User: An arginine sits on a strand in the binding site of the PDZ domain of human PDZ and LIM domain protein 3. How does this nanobody engage it?
Target: MPQTVILPGPAPWGFRLSGGIDFNQPLVITRITPGSKAAAANLCPGDVILAIDGFGTESMTHADAQDRIKAAAHQLCLKIDRGE
Starting nanobody: QVQLVESGGGSVQAGGSLRLSCAASGSFSGFVYTAWFRQAPGKGREGVAVIGYSVEYRDAVKGRFTISQDNAKNTLYLQMNSLKPEDTAMYYCAASRESDVNDSGLEPEGYDYWGQGTQVTVSS

Here is the predicted structure of the unmutated complex.
């Protein structure tokens, strides 16, 4: 089931991502920095990012996703699918 | 797995030019960051130029070096003009399939794929 995860602002968030429509791959969280806001929110490597602050990711390039994440100020809201 | 192989290094007088190439055994189109790093004797490995979220250069090389990538040939290039003796270093090709929005890509810790290096020596 998709989940909504909210990271309190400000950045940094503490995760790395791969993918995007320009790579013909889903946007996926690949690493979580220990002790970070992402870690405290239970984000995990392998989580597929379905939306960033309410914007669906299916048509986002990698750079589009970075733009949306950089635009988050007071919080970052991610919709994720853990696949299991 | 992807292997990276650099070429094009050599010795040149100050003011000269060299063009480095990095061939990938797989496709460069699968990497979100591709970059050149360098390491002078007794120093740490430092980022020189990156193709990632944007094209970024180390301040010391801005206006002299140009990074480019030809995905059809699976090759990353570094055109180095107006070379100075302080550019003498081993130059490394690097790549990553992932990014962190708070990282310019000039730090070596963000990269999982590395070439063997090619030596550039600039004499006065």
């Amino acid at each position: 089931m998709p989940q909504t995860v909210i990271l309190p602002g400000p950045a940094p968030w503490g995760f790395r991502l791969s993918g995007g429509i320009d790579f013909n791959q889903p946007l996926v969280i690949t690493r979580i920095t220990p002790g970070s806001k992402a870690a405290a929110a239970n984000l995990c490597p392998g989580d597929v990012i379905l939306a960033i602050d309410g914007f669906g990711t299916e048509s986002m390039t990698h750079a589009d996703a970075q733009d949306r994440i950089k635009a988050a100020a007071h919080q970052l809201c991610l919709k994720i699918d853990r696949g299991e | 797995q992807v292997q990276l192989v650099e070429s094009g290094g050599g010795s040149v007088q100050a003011g000269g030019s060299l063009r480095l190439s990095c061939a990938a055994s797989g496709s460069f189109s699968g990497f979100v960051y591709t970059a050149w790093f360098r390491q002078a004797p007794g120093k740490g490995r430092e980022g020189v130029a990156v193709i990632g979220y944007s094209v970024e250069y180390r301040d010391a090389v801005k206006g002299r070096f140009t990074i480019s990538q030809d995905n059809a040939k699976n090759t990353l290039y570094l055109q180095m003009n107006s070379l100075k003796p302080e550019d003498t270093a081993m130059y490394y090709c690097a790549a990553s399939r992932e990014s962190d929005v708070n990282d310019s890509g000039l730090e070596p810790e963000g990269y999982d794929y590395w070439g063997q290096g090619t030596q550039v020596t600039v004499s006065s």

Expert: That is the target's Arg16, numbering each chain sequentially rather than by an antibody scheme. The binder's CDR3 forms salt bridges to it through Glu98 and Asp103, and to the target's Arg31 through Glu98 and Asp112. Binder Ser99 pairs backbones with target Leu17 and hydrogen-bonds to His62 and Gln66 on a target helix. All structures and outcomes here are computed predictions, not experimental measurements.

User: Does binding survive the binder edits Tyr53His, Ser96Thr, Ser99Gln and Asp112Gln intact?

Expert: No, it is predicted to weaken sharply, and the starting design remains the current lead. The mutant has no reliable pose. Glutamine may be too long for Ser99's place beside the target helix, and neutralizing Asp112 forfeits its salt bridge, but no edit is isolated.

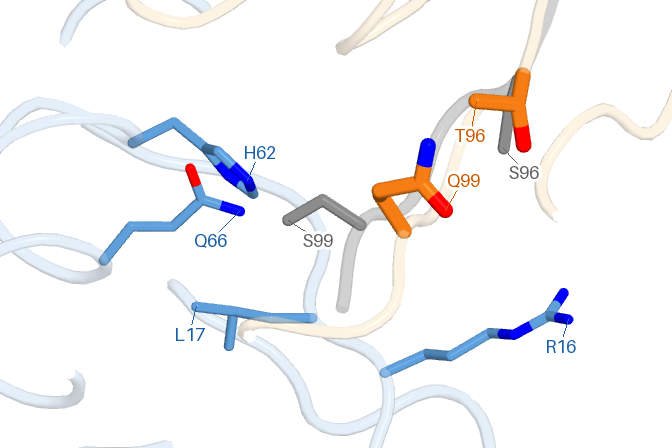
Ser99Gln and Ser96Thr near target Arg16, Leu17, His62 and Gln66, with old side chains gray, new ones orange and target residues blue. In every panel, a dashed line is a polar contact in that particular model; the text follows the consensus of the predictions, so the two can differ.

User: Before I order Ser29Tyr, Tyr33Arg, Ser99Asn and Gly110Arg, do they hurt binding?

Expert: Yes, predicted binding suffers badly, and the mutant is dropped. No convincing complex emerges. Ser99 is again enlarged, and an arginine replacing Gly110, whose backbone bonds to target Arg16, could bring like charges together.

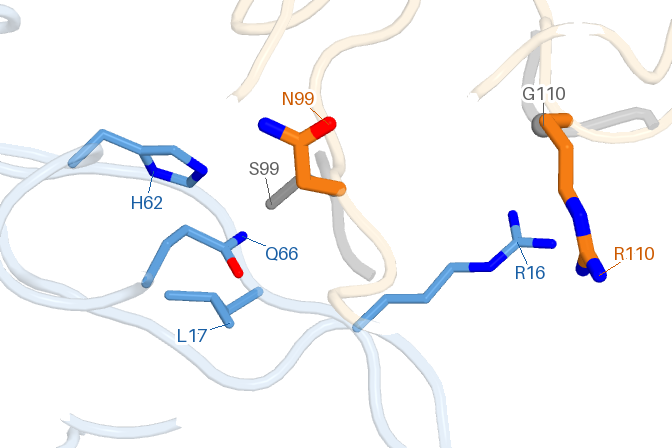
Ser99Asn and Gly110Arg with target Arg16, Leu17, His62 and Gln66.

User: Are Gly30Ser and Asn102Asp predicted to strengthen or weaken binding?

Expert: They are predicted to strengthen it, and this becomes the current lead. Asp102 keeps asparagine's contact with target Pro12 and adds hydrogen bonds to the backbone of Trp13 and Gly14, plausibly because a carboxylate suits a loop's amide groups. Binder Val101 trades target Gln66 and Lys70 for Trp13 and a backbone pairing with Phe15. Binder position 30 still only grazes target Phe23.

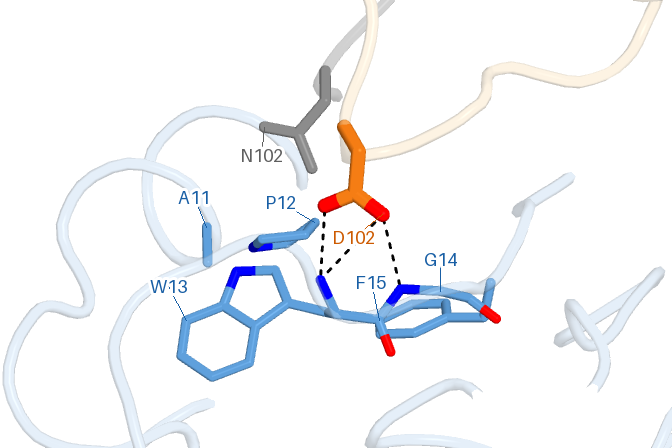
Asn102Asp beside the target stretch from Ala11 to Phe15.

User: After Phe28Leu, Thr34Ile, Val101Ile and Gly110Val, does the binder attach better?

Expert: Yes, it attaches better in the prediction, and all four carry forward. Ile101 keeps valine's contacts with target Trp13, Phe15 and Ile69 and exchanges Leu17 for Gln66, perhaps filling this hydrophobic pocket more fully. Val110 rests against target Arg16 instead of hydrogen-bonding to it, and binder Asp100 takes over Glu98's salt bridge there. Binder positions 28 and 34 make no lasting contact.

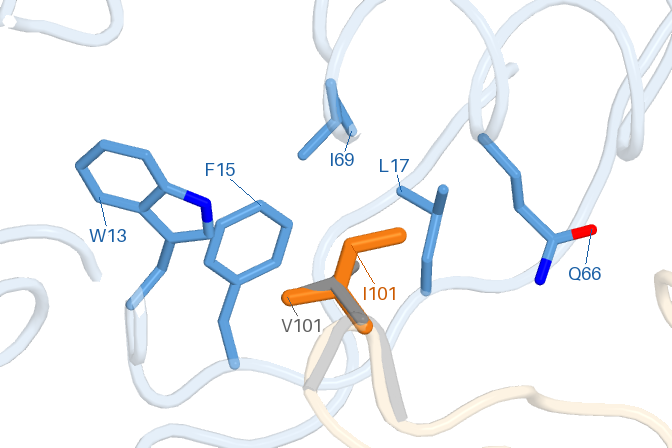
Val101Ile among target Trp13, Phe15, Leu17, Gln66 and Ile69.

User: Do Arg97Tyr and Gly105Pro make this a better binder?

Expert: Yes, the prediction says so, making this the current lead. Position 97 only brushes target Leu17 and Ser18 either way, and 105 stays clear, so the effect may be indirect, perhaps a stiffer CDR3. Binder Glu98 and Asp112 gain salt bridges to target Arg16, and Tyr33 bonds to target Gln66, while Tyr53 lets go of target Gln66 and Asp67.

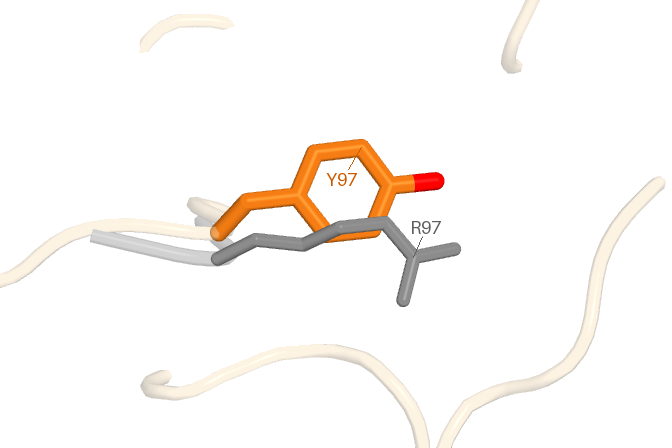
Arg97Tyr, with no target residue close enough to draw.

User: Evaluate the effect of Ser54Lys and Ser96Thr on affinity.

Expert: There is no discernible effect on predicted affinity, so neither is kept. Neither position holds a contact with the target, before or after.

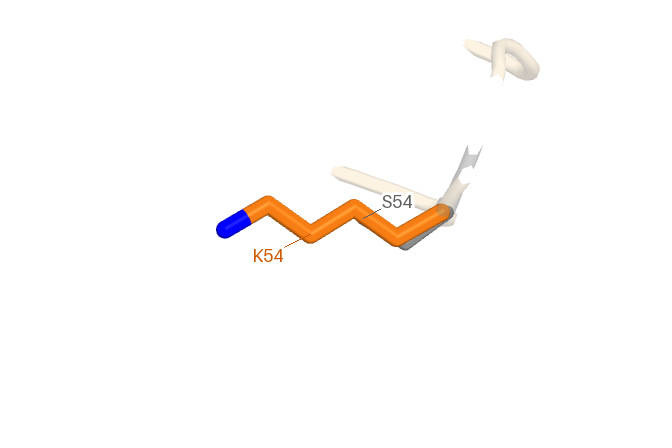
Ser54Lys, with no target residue near enough to show.

User: Does binding survive Tyr97Arg, Ser104Gly, Leu106Met and Val110Ile?

Expert: Yes, predicted binding is about the same, and the current lead stands. Ile110 leans more on target Arg16, binder Asp112 loses its bridge to that arginine, and positions 104 and 106 stay off the target. Restoring Arg97 at no net cost hints that Pro105 mattered more in the earlier gain.

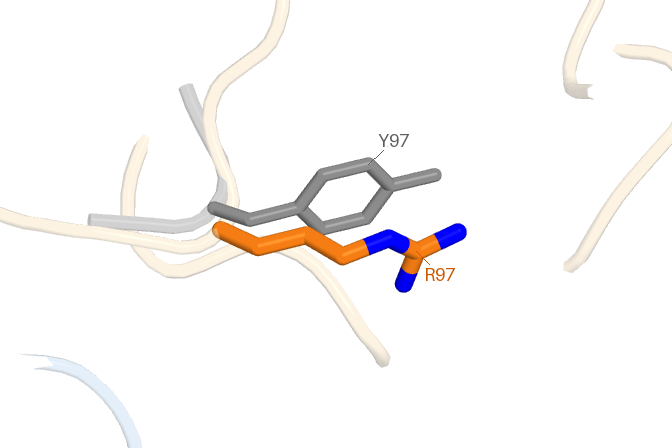
Tyr97Arg, with no target residue within drawing range.

User: Would ordering Glu98Tyr with Ser99Gly cost me binding?

Expert: Yes, predicted binding drops steeply, so the pair is discarded. No dependable pose remains. Tyrosine lacks the charge that pairs Glu98 with target Arg16 and Arg31, and glycine lacks the hydroxyl that Ser99 offers target His62 and Gln66.

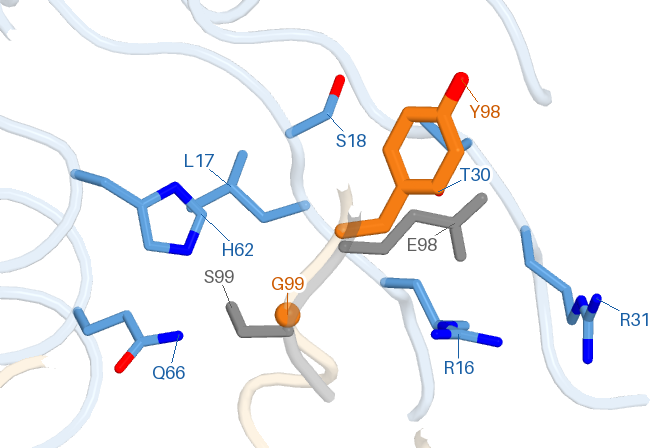
Glu98Tyr and Ser99Gly with target Arg16, Thr30, Arg31, His62 and Gln66.

User: Do Ser30Arg, Glu98Arg, Asp102Ser and Asp112Gln strengthen or weaken binding?

Expert: They are predicted to weaken it greatly and are not kept. The mutant cannot be placed with confidence. It removes acids facing the target's arginines and its Trp13 loop, and Arg98 probably adds repulsion.

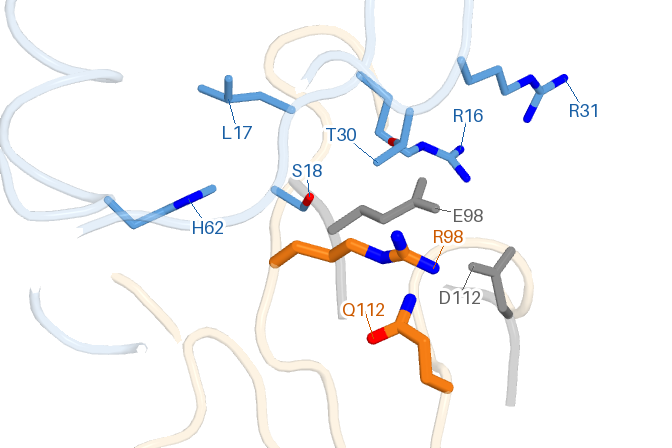
Glu98Arg and Asp112Gln near target Arg16, Thr30 and Arg31.

User: With Tyr33Leu and Glu98Ile, does the binder attach better?

Expert: No, it is modelled as attaching far less well, and the current lead holds. Ile98 lies against target Leu17 and Ser18, giving up glutamate's salt bridges and its hydrogen bond to target Thr30. Leu33 loses tyrosine's bond to target Gln66. Hydrophobic contact seems a poor substitute for these polar links.

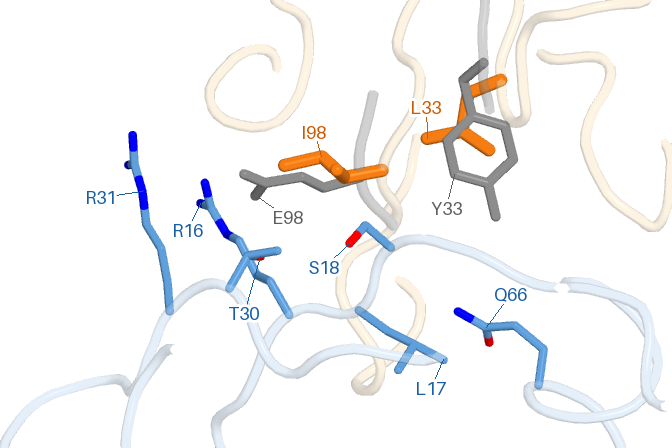
Glu98Ile and Tyr33Leu with target Arg16, Leu17, Ser18, Thr30, Arg31 and Gln66.

User: Do Glu98Val and Ser99Tyr make a better binder?

Expert: No, a much worse one by prediction, so both are set aside. There is no trustworthy pose to inspect. Valine cannot pair with the target's arginines, and tyrosine may crowd the space serine occupies.

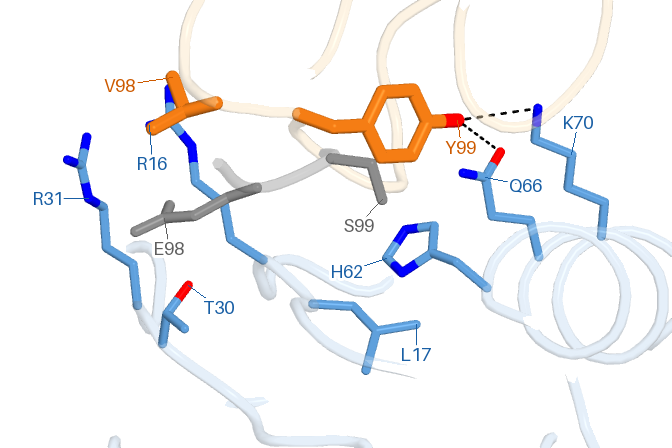
Ser99Tyr and Glu98Val near target Arg16, Leu17, Arg31, His62 and Gln66.

User: Evaluate Tyr97Val, Asp100Pro, Asp102Glu and Asp112Ile for affinity.

Expert: Predicted affinity decreases, and the current lead stays. Pro100 still touches target Arg16 but cannot form a salt bridge, and Ile112 loses its bridges to target Arg16 and Arg31. Glu102 keeps the charge yet loses the bonds to target Trp13 and Gly14, suggesting that length matters. Binder Ile101 also loses its backbone pairing with target Phe15, while position 97 remains peripheral.

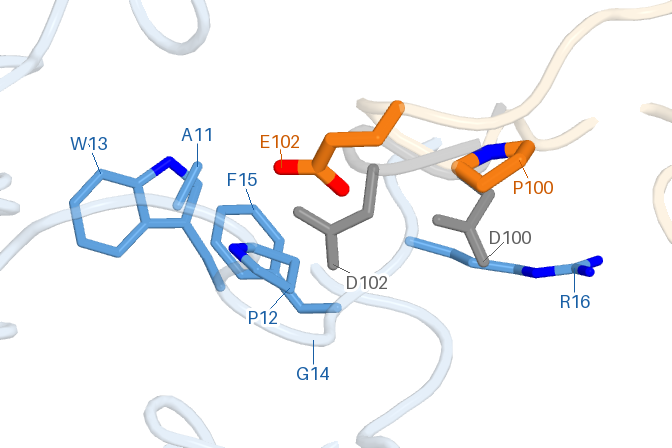
Asp102Glu and Asp100Pro along the target from Ala11 to Arg16.

User: Does binding come through Tyr53Leu, Glu98His, Ser99Thr and Asp102Pro intact?

Expert: No, it weakens severely in the prediction, and none is retained. No credible pose is found. The acids at 98 and 102 vanish together, so this cannot show whether threonine's hydroxyl could stand in for serine's.

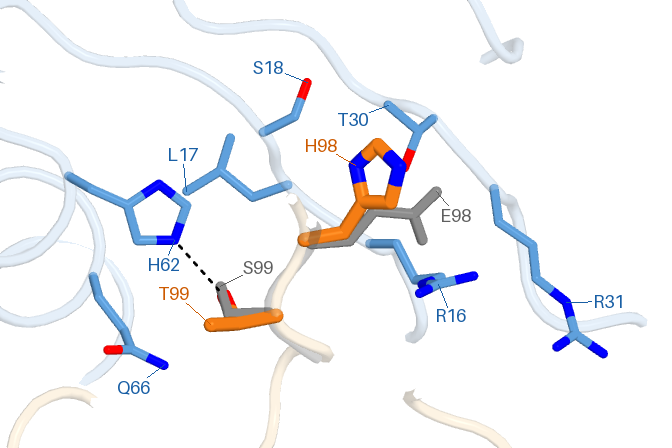
Ser99Thr and Glu98His with target Arg16, Leu17, Arg31, His62 and Gln66.

User: Before Val32Phe and Glu109Leu go on the order sheet, do they hurt binding?

Expert: Yes, predicted binding suffers heavily, so they go no further. Phe32 keeps valine's contacts with target Phe23 and His62 and adds Ser18 and Gly19, while Leu109 retains the backbone bond to target Arg16. The contacts don't explain the loss, though crowding at 32 or lost negative charge at 109 might.

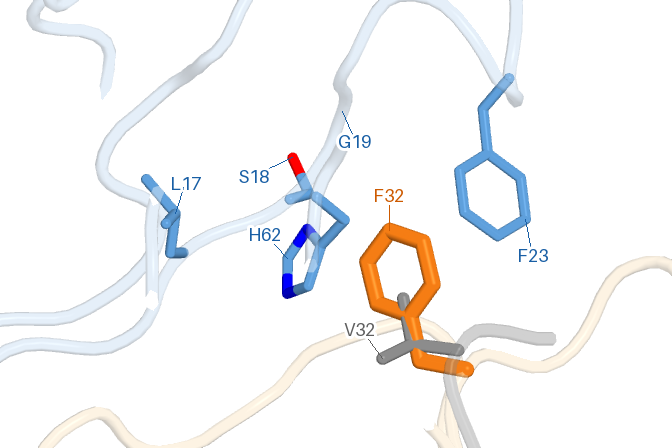
Val32Phe among target Leu17, Ser18, Gly19, Phe23 and His62.

User: Is the mutant with Ser30Gly, Tyr53His, Tyr97Lys and Glu107Ala predicted to bind more strongly or more weakly?

Expert: Neither; predicted binding stays about level, and the current lead is unchanged. His53 rests on target Ala63 as tyrosine does, and the other positions touch little or nothing. Tolerating Gly30 again suggests that Asp102 drove their shared gain.

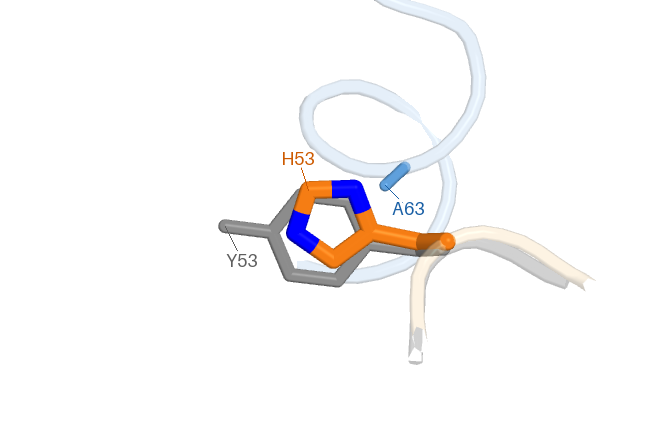
Tyr53His beside target Ala63.

User: Does the binder attach better after Tyr97Asp and Glu98Asp?

Expert: No, about as before in the model, so neither is adopted. Asp98 preserves the salt bridges to target Arg16 and Arg31 and the bond to Thr30, while Asp97 merely skims target Ser18. Charge appears to matter more than length at 98.

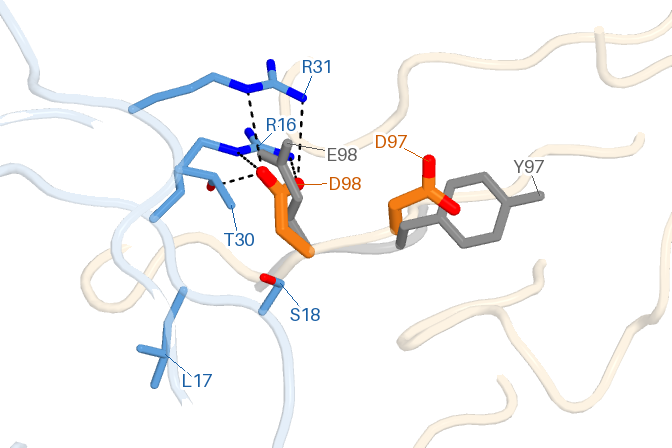
Glu98Asp and Tyr97Asp with target Arg16, Ser18, Thr30 and Arg31.

User: Do Phe31Val, Tyr33Trp, Ser99Tyr and Val110Leu improve the binder?

Expert: No, the predicted binder is far worse, and the current lead remains. Tyr99 keeps the backbone pairing with target Leu17 and reaches Ser18 and Gly19, but loses serine's hydrogen bonds to His62 and Gln66. Trp33 loses its bond to Gln66 too. Leu110 lies against target Arg16, and binder position 31 stays marginal. The added bulk apparently cannot repay the lost bonds.

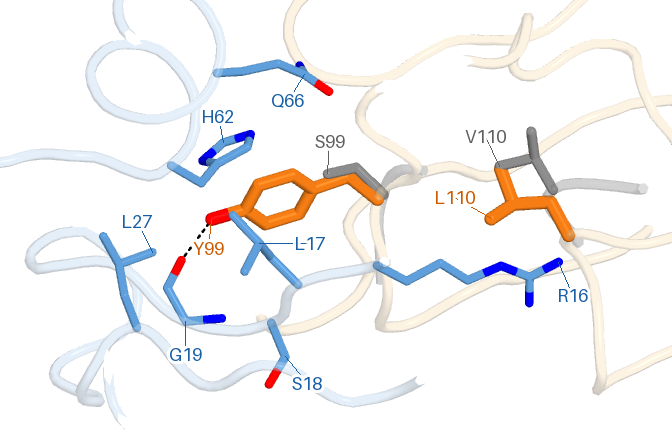
Ser99Tyr and Val110Leu near target Arg16, Leu17, Ser18, Gly19, His62 and Gln66.

User: Evaluate how Tyr53His, Val55Ile, Leu106Met and Glu107Lys affect affinity.

Expert: Predicted affinity increases, and this mutant becomes the current lead. His53 keeps tyrosine's contact with target Ala63, and the other three have no persistent contact, so the interface offers no explanation. His53 and Met106 each appeared in neutral mutants, and no edit can be singled out.

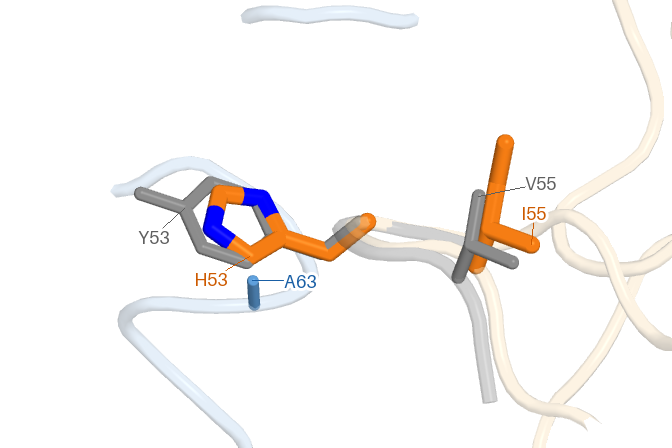
Tyr53His and Val55Ile with target Ala63.

User: Does binding survive Ser29Asp and Glu98Tyr intact?

Expert: No, it is predicted to weaken, and the pair is not kept. Tyr98 touches target Arg16, Ser18 and Thr30 but loses the salt bridges and the Thr30 hydrogen bond. Binder position 29 only grazes target Phe23 either way, so the missing acid at 98 is the likelier cause.

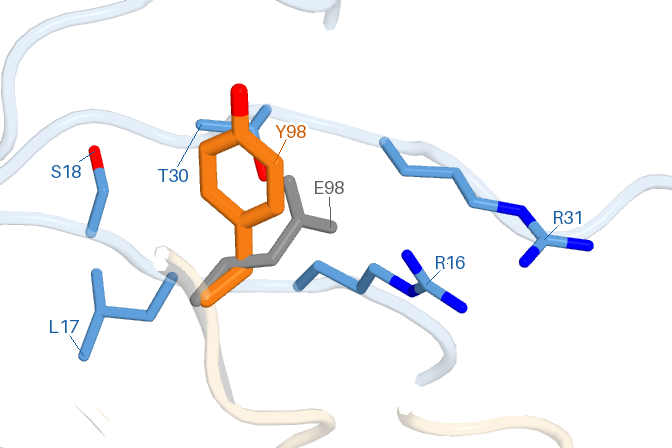
Glu98Tyr with target Arg16, Leu17, Ser18, Thr30 and Arg31.

User: Which design is best overall, and what does this target want?

Expert: The best is the lead that gained Tyr53His, Val55Ile, Leu106Met and Glu107Lys. It has a confidently modelled interface and is predicted to bind far better than the start.
Final nanobody: QVQLVESGGGSVQAGGSLRLSCAASGSLSSFVYIAWFRQAPGKGREGVAVIGHSIEYRDAVKGRFTISQDNAKNTLYLQMNSLKPEDTAMYYCAASYESDIDDSPMKPEVYDYWGQGTQVTVSS

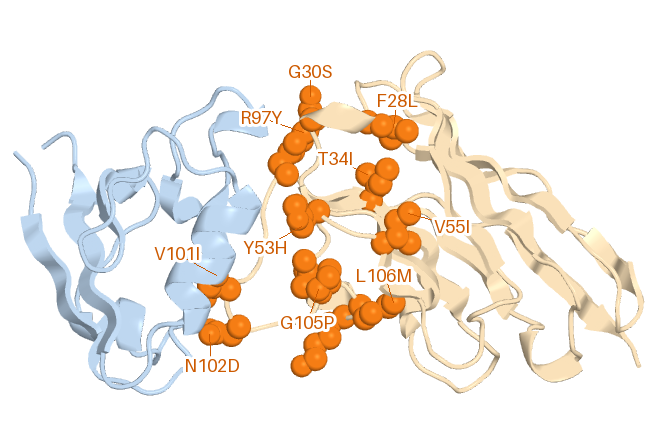
The whole final complex, target pale blue and binder pale orange, with side chains that differ from the start as orange spheres.

The predictions favor an acidic CDR3 facing the target's Arg16 and Arg31: glutamate or aspartate at binder position 98, supported by Asp100 and Asp112. They favor small, polar Ser99 between the target's strand and helix, hydrophobic Ile101 against target Trp13, Phe15 and Ile69, and a short acid, Asp102, at the backbone of target Trp13 and Gly14. In CDR1, they favor keeping Val32 against target Phe23 and His62, and Tyr33 bonded to target Gln66. Binder positions 53 and 97 allow more variety.

The things to avoid, on these predictions, are removing the acid at 98, replacing Ser99, lengthening Asp102, and trading polar bonds for bulk. Every mutant changes several residues at once, so these preferences are inferences from recurring patterns and modelled contacts.